# Changing a Nanobody Against an SCP2 Domain-Containing Protein

The target is an SCP2 domain-containing protein from Bacillota, and the binder is a nanobody; residues are numbered sequentially along each chain as shown.

Target sequence: MTPDGATGSVTADDLTAILEDFKERANENRIVRKMLKDWTRNIQVTATDLGRVWTIVVDNGTVLRIAAGPVEPRHVHIQSDAEALAGIFRGEKNPVEEFSKGNLKFTGSARDEMRIDAVIQYIWDD

Starting nanobody: EVQLVESGGGLVQPGGSLRLSCAASGYTLRGYAVGWYRQAPGKGREFVAAIGRLGGTDYADSVKGRFTISRDNSKNTVYLQMNSLRAEDTAVYYCAAFRLLTLRNSYWGQGTQVTVSS

This is the structural model for those sequences.
Amino acid sequence: MTPDGATGSVTADDLTAILEDFKERANENRIVRKMLKDWTRNIQVTATDLGRVWTIVVDNGTVLRIAAGPVEPRHVHIQSDAEALAGIFRGEKNPVEEFSKGNLKFTGSARDEMRIDAVIQYIWDD
Amino acid sequence: EVQLVESGGGLVQPGGSLRLSCAASGYTLRGYAVGWYRQAPGKGREFVAAIGRLGGTDYADSVKGRFTISRDNSKNTVYLQMNSLRAEDTAVYYCAAFRLLTLRNSYWGQGTQVTVSS
């Protein structure tokens, strides 16, 4: 049996791999490293349907690691279902669209949001 | 042509509430950050609150805990809920739409008057 399109079967292991790939791409991108200069943040990512949390740990231009679970202090919190998160961090889904339909919640400053949005944009879109 | 229109201003007693709206015509706001600024007579324009494209927020210290900015992209509108109003909140309130959290290349409304008086 073949599901029609995206199935919602994204697992926690899938998301871990996607976030690790995102980290590698961010660290290899010179423009992204410049955007992250002087910026140290813990970005908590929650897959609401899985009840699972990761933290993207950023230290002054480098995504140091993808932590399993929360890392304090929490500066930014991104909450959505696993499929939306997978699509966003693979550059396949527009986070503004997910937010507009009520499927994504962002907690944090508008300035931190714009920086993260720009980073995703530069990794995936020209 | 791009236009922003503020509404919801008025006269209110201290401790009261008002909800300001910022609506766009000629384009969709979902791709923009939106800020509220205010200007009291004889003073410069000061930052009040901002909301990003994904709902991230910033507030001036003077309004934090009393004002809440929000957005509803389905209605192409940004709101400023103002609670526990004080006389010093009296000003013309302007909304601005921008892609960077600076005022460079921003679009501005004409303003709506908020007066907090006994």

Everything below, structures and outcomes alike, comes from computer modelling and not from measurement, so read the effects as likely but unverified.

1. The first variant carried a single replacement, G56D, in the binder's CDR2 loop. Scored the G56D variant; verdict: strongly detrimental to predicted binding. In the starting nanobody, the backbone of G56 made a hydrogen bond to the target's E113, a helix residue. With aspartate there, the model could not place the residue reliably, so that bond could no longer be counted on. Glycine has no side chain, and a likely reason for the drop is that aspartate put extra atoms, and a charge, where the binder had been lying close to the target. The starting nanobody remained the running best.

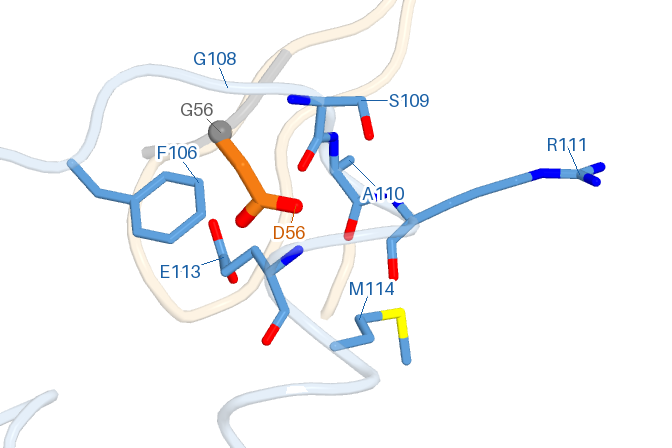
G56D, with the variant laid onto the earlier design's pose: the old side chain is gray, the new one orange, and the target's residues, including G108, A110 and E113, are blue. Dashes in these pictures mark polar contacts in a single prediction; only those that persist from model to model count as bonds in the text.

2. The next variant paired T57S in CDR2 with L101I in CDR3. Together, T57S/L101I left predicted binding to the target about unchanged. T57 had paired backbone to backbone with G108 and A110 of the target; S57 kept the link to G108 but lost the one to A110. L101 had rested against R111 and M114, while I101 made only faint contact with Q121 and Y122. Both replacements were chemically mild: serine keeps threonine's hydroxyl, and isoleucine is as greasy as leucine. That may be why the lost contacts cost so little overall, though the pair cannot show what either replacement did alone. The starting nanobody stayed the running best.

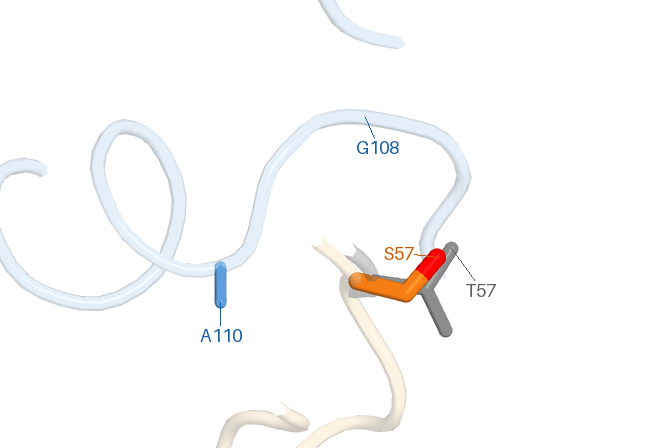
T57S in CDR2, shown with the target's G108 and A110.

3. G52A, also in CDR2, was tried alone. Bottom line on G52A: improved predicted binding. G52 had sat near the target's A110 and E113 with hardly any contact. Alanine adds one methyl group, and in the model that was enough to settle against both residues. The likely reason is simple: a small nonpolar group filled space that glycine had left open beside the target's helix. This variant became the running best, so the trials that follow carry A52.

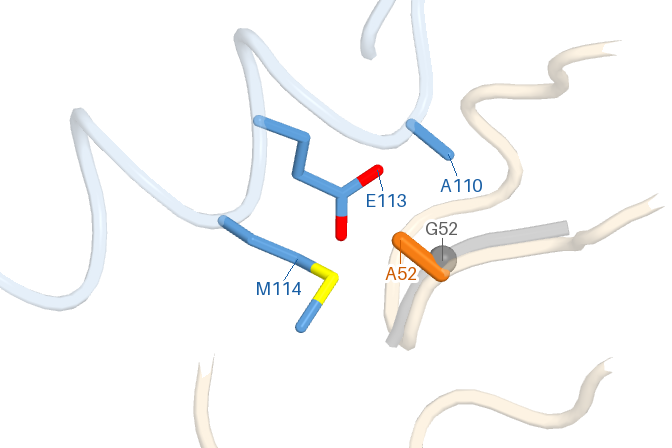
G52A in CDR2, shown with the target's A110, E113 and M114.

4. Position 56 came up again, this time with a greasy side chain. Change: G56I. Predicted effect on the binder's hold on the target: much looser. As before, the glycine being replaced gave a backbone hydrogen bond to E113, and the model offered no dependable placement for the isoleucine. Isoleucine has no charge, so charge alone cannot account for what happened to both aspartate and isoleucine here. What the two share is a side chain where glycine has none, and that added bulk is the more likely problem. The running best was unchanged.

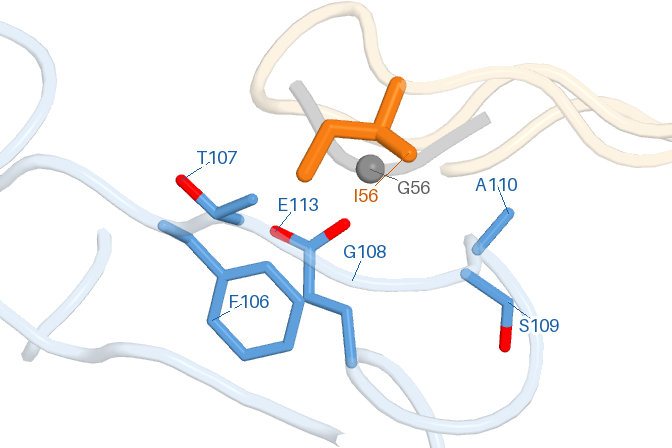
G56I in CDR2, shown with target residues including F106, G108, A110 and E113.

5. This variant joined D58Y, at the far end of CDR2, to L101D in CDR3. Scored the D58Y/L101D variant; verdict: strongly detrimental to predicted binding. D58 had been busy: it lay against S109 and A110 of the target, and its side chain made hydrogen bonds to the backbone of A110 and R111. L101 had rested on M114. Neither new residue could be placed with confidence. Tyrosine is much larger than aspartate and lacks its charge, while aspartate at 101 swaps a nonpolar side chain for a charged one next to a methionine. Either mismatch could have done the damage, and the pair does not say which. The running best stood.

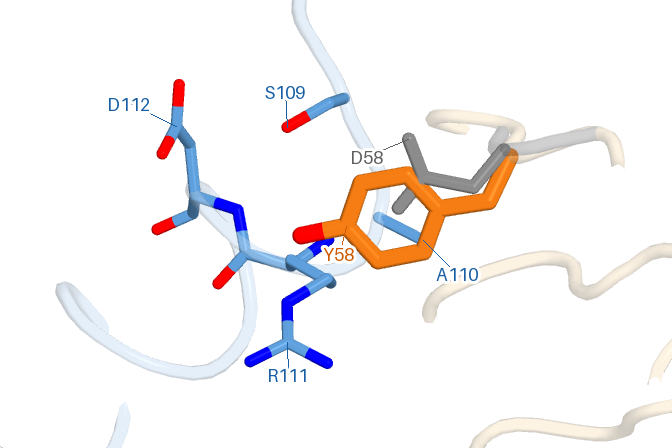
D58Y, with the variant laid onto the earlier design's pose, shown with the target's S109, A110, R111 and D112.

6. D58 was replaced again, now with a small residue, in the pair D58S/L100M. D58S/L100M greatly weakened predicted binding to the target. The contacts at stake at 58 were the same: the touch on S109 and A110, and the side chain's hydrogen bonds to the backbone of A110 and R111. L100, in CDR3, had made only slight contact with M114. The model placed neither replacement reliably. Serine can still form hydrogen bonds but is shorter than aspartate and uncharged, so it may have been a poor substitute. L100M swapped one nonpolar side chain for another at a spot with little contact, which makes it the less obvious suspect, but it was not tested apart. The running best did not change.

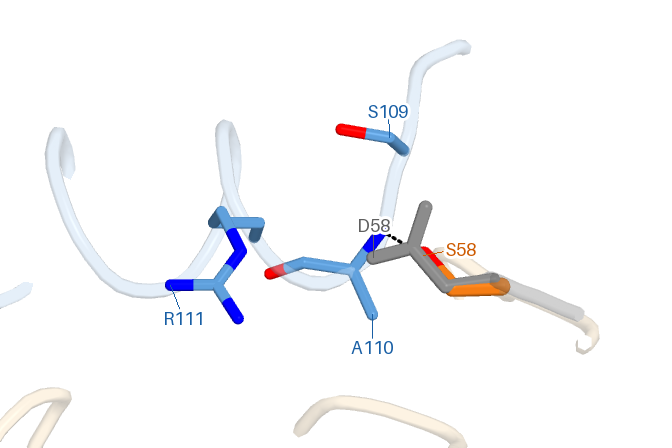
D58S in CDR2, shown with the target's S109, A110 and R111.

7. R30I, in CDR1, was combined with G56R in CDR2. Bottom line on R30I/G56R: much poorer predicted binding. R30 had lain along the target's V96 and formed a salt bridge with E97, which an uncharged isoleucine cannot do. G56 again supplied its backbone hydrogen bond to E113. Neither new residue had a trustworthy position in the model. Arginine is positively charged and E113 negatively charged, yet that possible attraction did not rescue the variant. Arginine's length, in a place where glycine had fitted, is a plausible cause, though the loss of R30 may have contributed. The running best was kept.

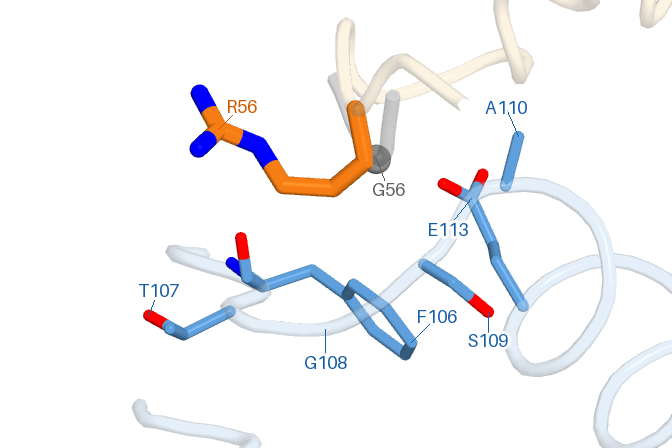
G56R in CDR2, shown with target residues including F106, G108, S109 and E113.

8. Two arginines were replaced together, R30S in CDR1 and R53K in CDR2. Change: R30S/R53K. Predicted effect on the binder's hold on the target: tighter. S30 gave up the salt bridge with E97 and kept only a light touch on V96. K53 preserved all that R53 had done: contact with V96, a backbone hydrogen bond to E113 and a salt bridge with D117. That fits the chemistry, since lysine and arginine are both long and positively charged. The listed contacts show a loss at 30 and no gain at 53, so they do not explain the improvement, and the credit cannot be divided. The variant became the running best, with S30 and K53 carried forward.

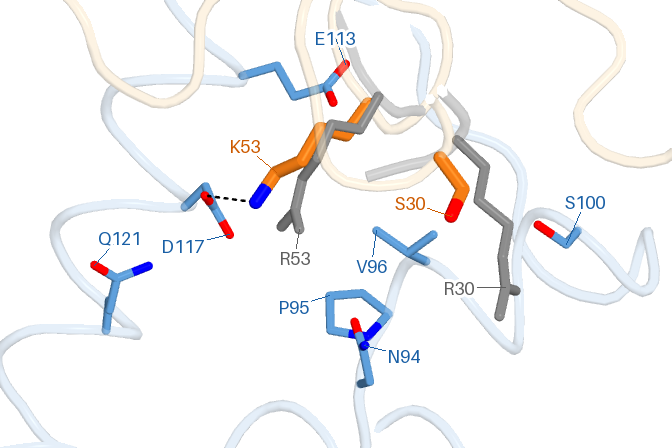
R30S and R53K, shown with target residues including V96, E113 and D117.

9. L100D, in CDR3, was tried alone. Scored the L100D variant; verdict: beneficial to predicted binding. Leucine had made only slight contact with M114, and so did aspartate, so the contacts do not account for the gain. One modest inference is that a nonpolar side chain with so little to rest against had little to lose when a charged one took its place. The variant became the running best and D100 was carried forward.

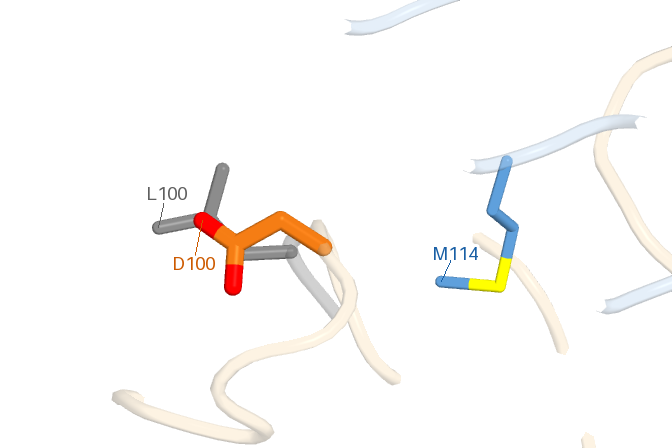
L100D in CDR3, shown with the target's M114.

10. The next pair set a very large residue in CDR2 beside a small trim in CDR3: G55W/L101V. G55W/L101V greatly weakened predicted binding to the target. G55 had made a backbone hydrogen bond to E113. W55 lost it and instead lay against F99, a pairing of two aromatic rings. V101 kept L101's contact with M114. Elsewhere, the binder's R71 lost its contact with F99, and N73 lost its hydrogen bond to S100. Tryptophan's bulk probably disturbed these neighbors, costing more than the new aromatic contact returned. The pair does not prove it, but the visible losses lie around position 55 and not 101. The running best stayed in place.

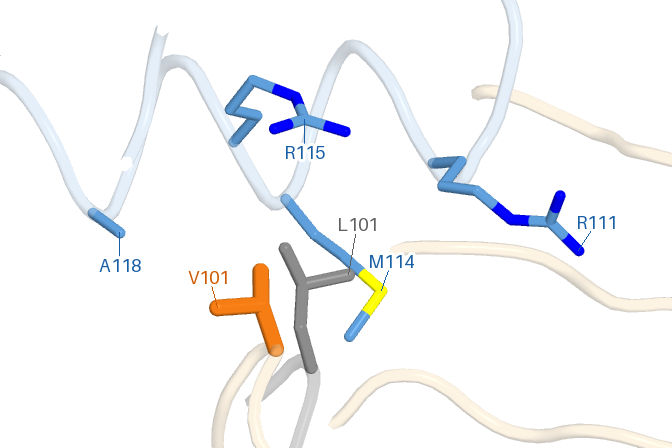
L101V in CDR3, shown with the target's R111, M114, R115 and A118.

11. G56L in CDR2 was paired with L101F in CDR3. Bottom line on G56L/L101F: much poorer predicted binding. Here the model did place the new residue at 56, and L56 touched F106, G108, S109 and A110. Even so, the backbone hydrogen bond from 56 to E113 was gone, as was the one from neighboring G55, and L54 let go of P95 and L104. F101 moved from M114 to R115. More contact at one residue was therefore no guarantee of a better interface: the likeliest reading is that leucine's bulk pushed the loop out of its earlier fit, though L101F may share the blame. The running best held.

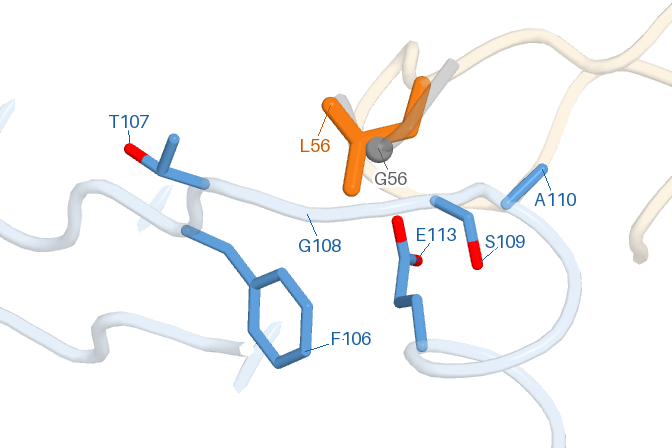
G56L in CDR2, shown with target residues including F106, G108, A110 and E113.

12. This variant undid two replacements carried forward earlier, using A52G and K53R, both in CDR2. Change: A52G/K53R. Predicted effect on the binder's hold on the target: much looser. G52 fell back to faint contact with A110 and E113, where A52 had rested firmly. R53 kept every contact K53 had made, with V96, E113 and D117. L54 also lost its touch on L104. The loss of alanine's methyl contact is a reasonable part of the explanation, but with both positions altered, the share due to arginine stays open. The running best was retained.

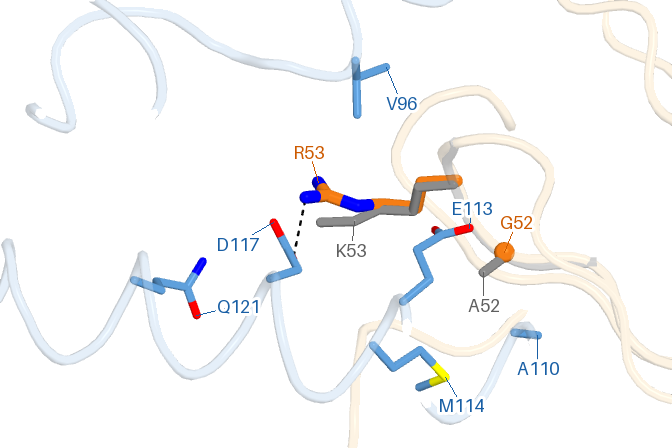
A52G and K53R, shown with target residues including V96, A110, E113 and D117.

13. Position 52 was next given a larger side chain, A52V, with nothing else altered. Scored the A52V variant; verdict: strongly detrimental to predicted binding. A52 had rested on A110 and E113; the model could not settle on a position for V52. Valine is nonpolar like alanine but bulkier, so size, not polarity, is the likely difficulty. The space beside A110 and E113 seems to suit one methyl group and little more. A52 remained in the running best.

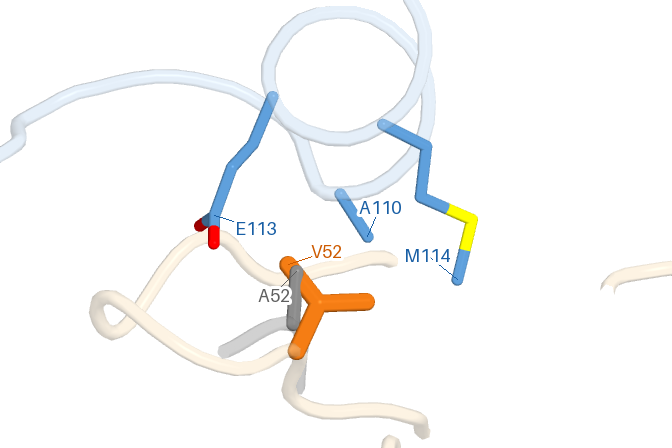
A52V in CDR2, shown with the target's A110, E113 and M114.

14. Two neighbors in CDR2 were replaced with polar amides: G56N/T57Q. G56N/T57Q weakened predicted binding to the target. N56 looked productive by itself: its side chain made hydrogen bonds to the backbone of F106 and G108, it formed another hydrogen bond to E113, and it lay against F106, G108 and S109. The surroundings paid for it. Q57 lost the backbone pairing with G108 and A110, G55 lost its backbone hydrogen bond to E113, L54 left L104, and R71 left F99. The new bonds probably did not make up for those losses, and the two replacements cannot be judged separately. The running best was unaltered.

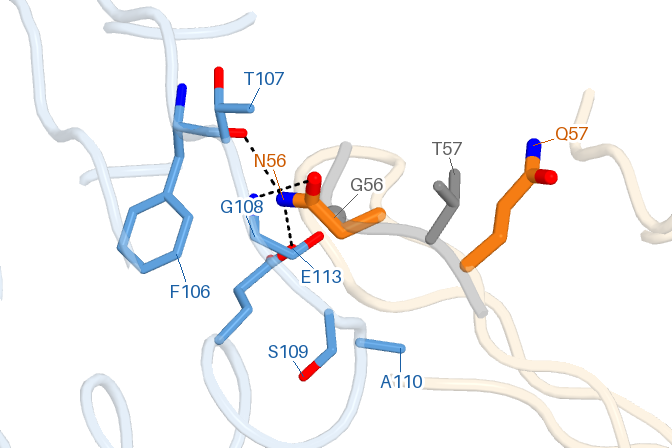
G56N and T57Q, shown with target residues including F106, G108, A110 and E113.

15. The last variant returned position 52 to glycine on its own. Bottom line on A52G: poorer predicted binding. The firm contact with A110 and E113 shrank to a faint one, the reverse of what G52A had brought. With nothing else replaced, this isolates the value of alanine's methyl group. The drop was plain but smaller than that of A52G/K53R, which hints that lysine was also preferred over arginine at 53, for reasons the matching contacts do not show. The running best was left as it was.

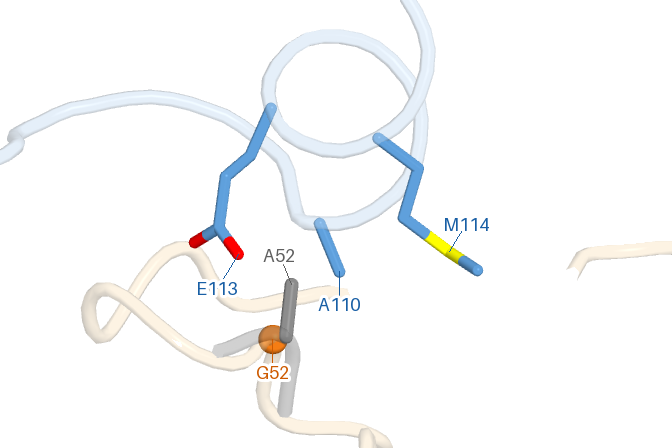
A52G in CDR2, shown with the target's A110, E113 and M114.

The overall best was therefore the variant reached with L100D, which differs from the starting nanobody by R30S, G52A, R53K and L100D. Its predicted binding was far better than the start's.

Final nanobody: EVQLVESGGGLVQPGGSLRLSCAASGYTLSGYAVGWYRQAPGKGREFVAAIAKLGGTDYADSVKGRFTISRDNSKNTVYLQMNSLRAEDTAVYYCAAFRDLTLRNSYWGQGTQVTVSS

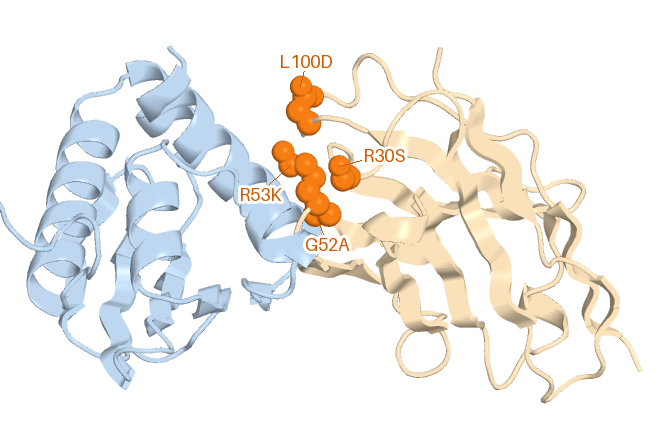
The whole final complex, with the target in pale blue, the binder in pale orange, and the side chains that differ from the start as orange spheres.

What does this target want from a binder? The predictions favor a CDR2 loop that lies close against the target from P95 to D117, with small residues where space is short. Position 52 wants alanine: glycine left the contact with A110 and E113 weak, and valine appeared too big. Position 53 wants a long, positively charged side chain to reach D117, with lysine perhaps better than arginine. L54, never replaced, supplies the nonpolar center, touching P95, V96, F99, L104, F106 and E113.

Position 56 should stay glycine. Aspartate and isoleucine failed there alone in the predictions, and arginine, leucine and asparagine did so in company; charge, grease and polarity all fell short, so the common thread is probably the side chain itself. Glycine also looks best at 55, though tryptophan was tried only alongside L101V. At 57, threonine's backbone pairing with G108 and A110 is worth protecting; serine was tolerated together with L101I, while glutamine came with a loss shared with G56N. Aspartate at 58 is worth keeping for its bonds to the backbone of A110 and R111, although both of its replacements were tested in pairs.

In CDR3, a nonpolar residue at 101 suits M114, but no replacement there was tested alone. Position 100 touches little and favored aspartate over leucine. In CDR1, the salt bridge from R30 to E97 proved dispensable when R30S came with R53K. Above all, the predictions warn against adding bulk to the tight glycine turn at 55 and 56, even when the new side chain finds contacts of its own.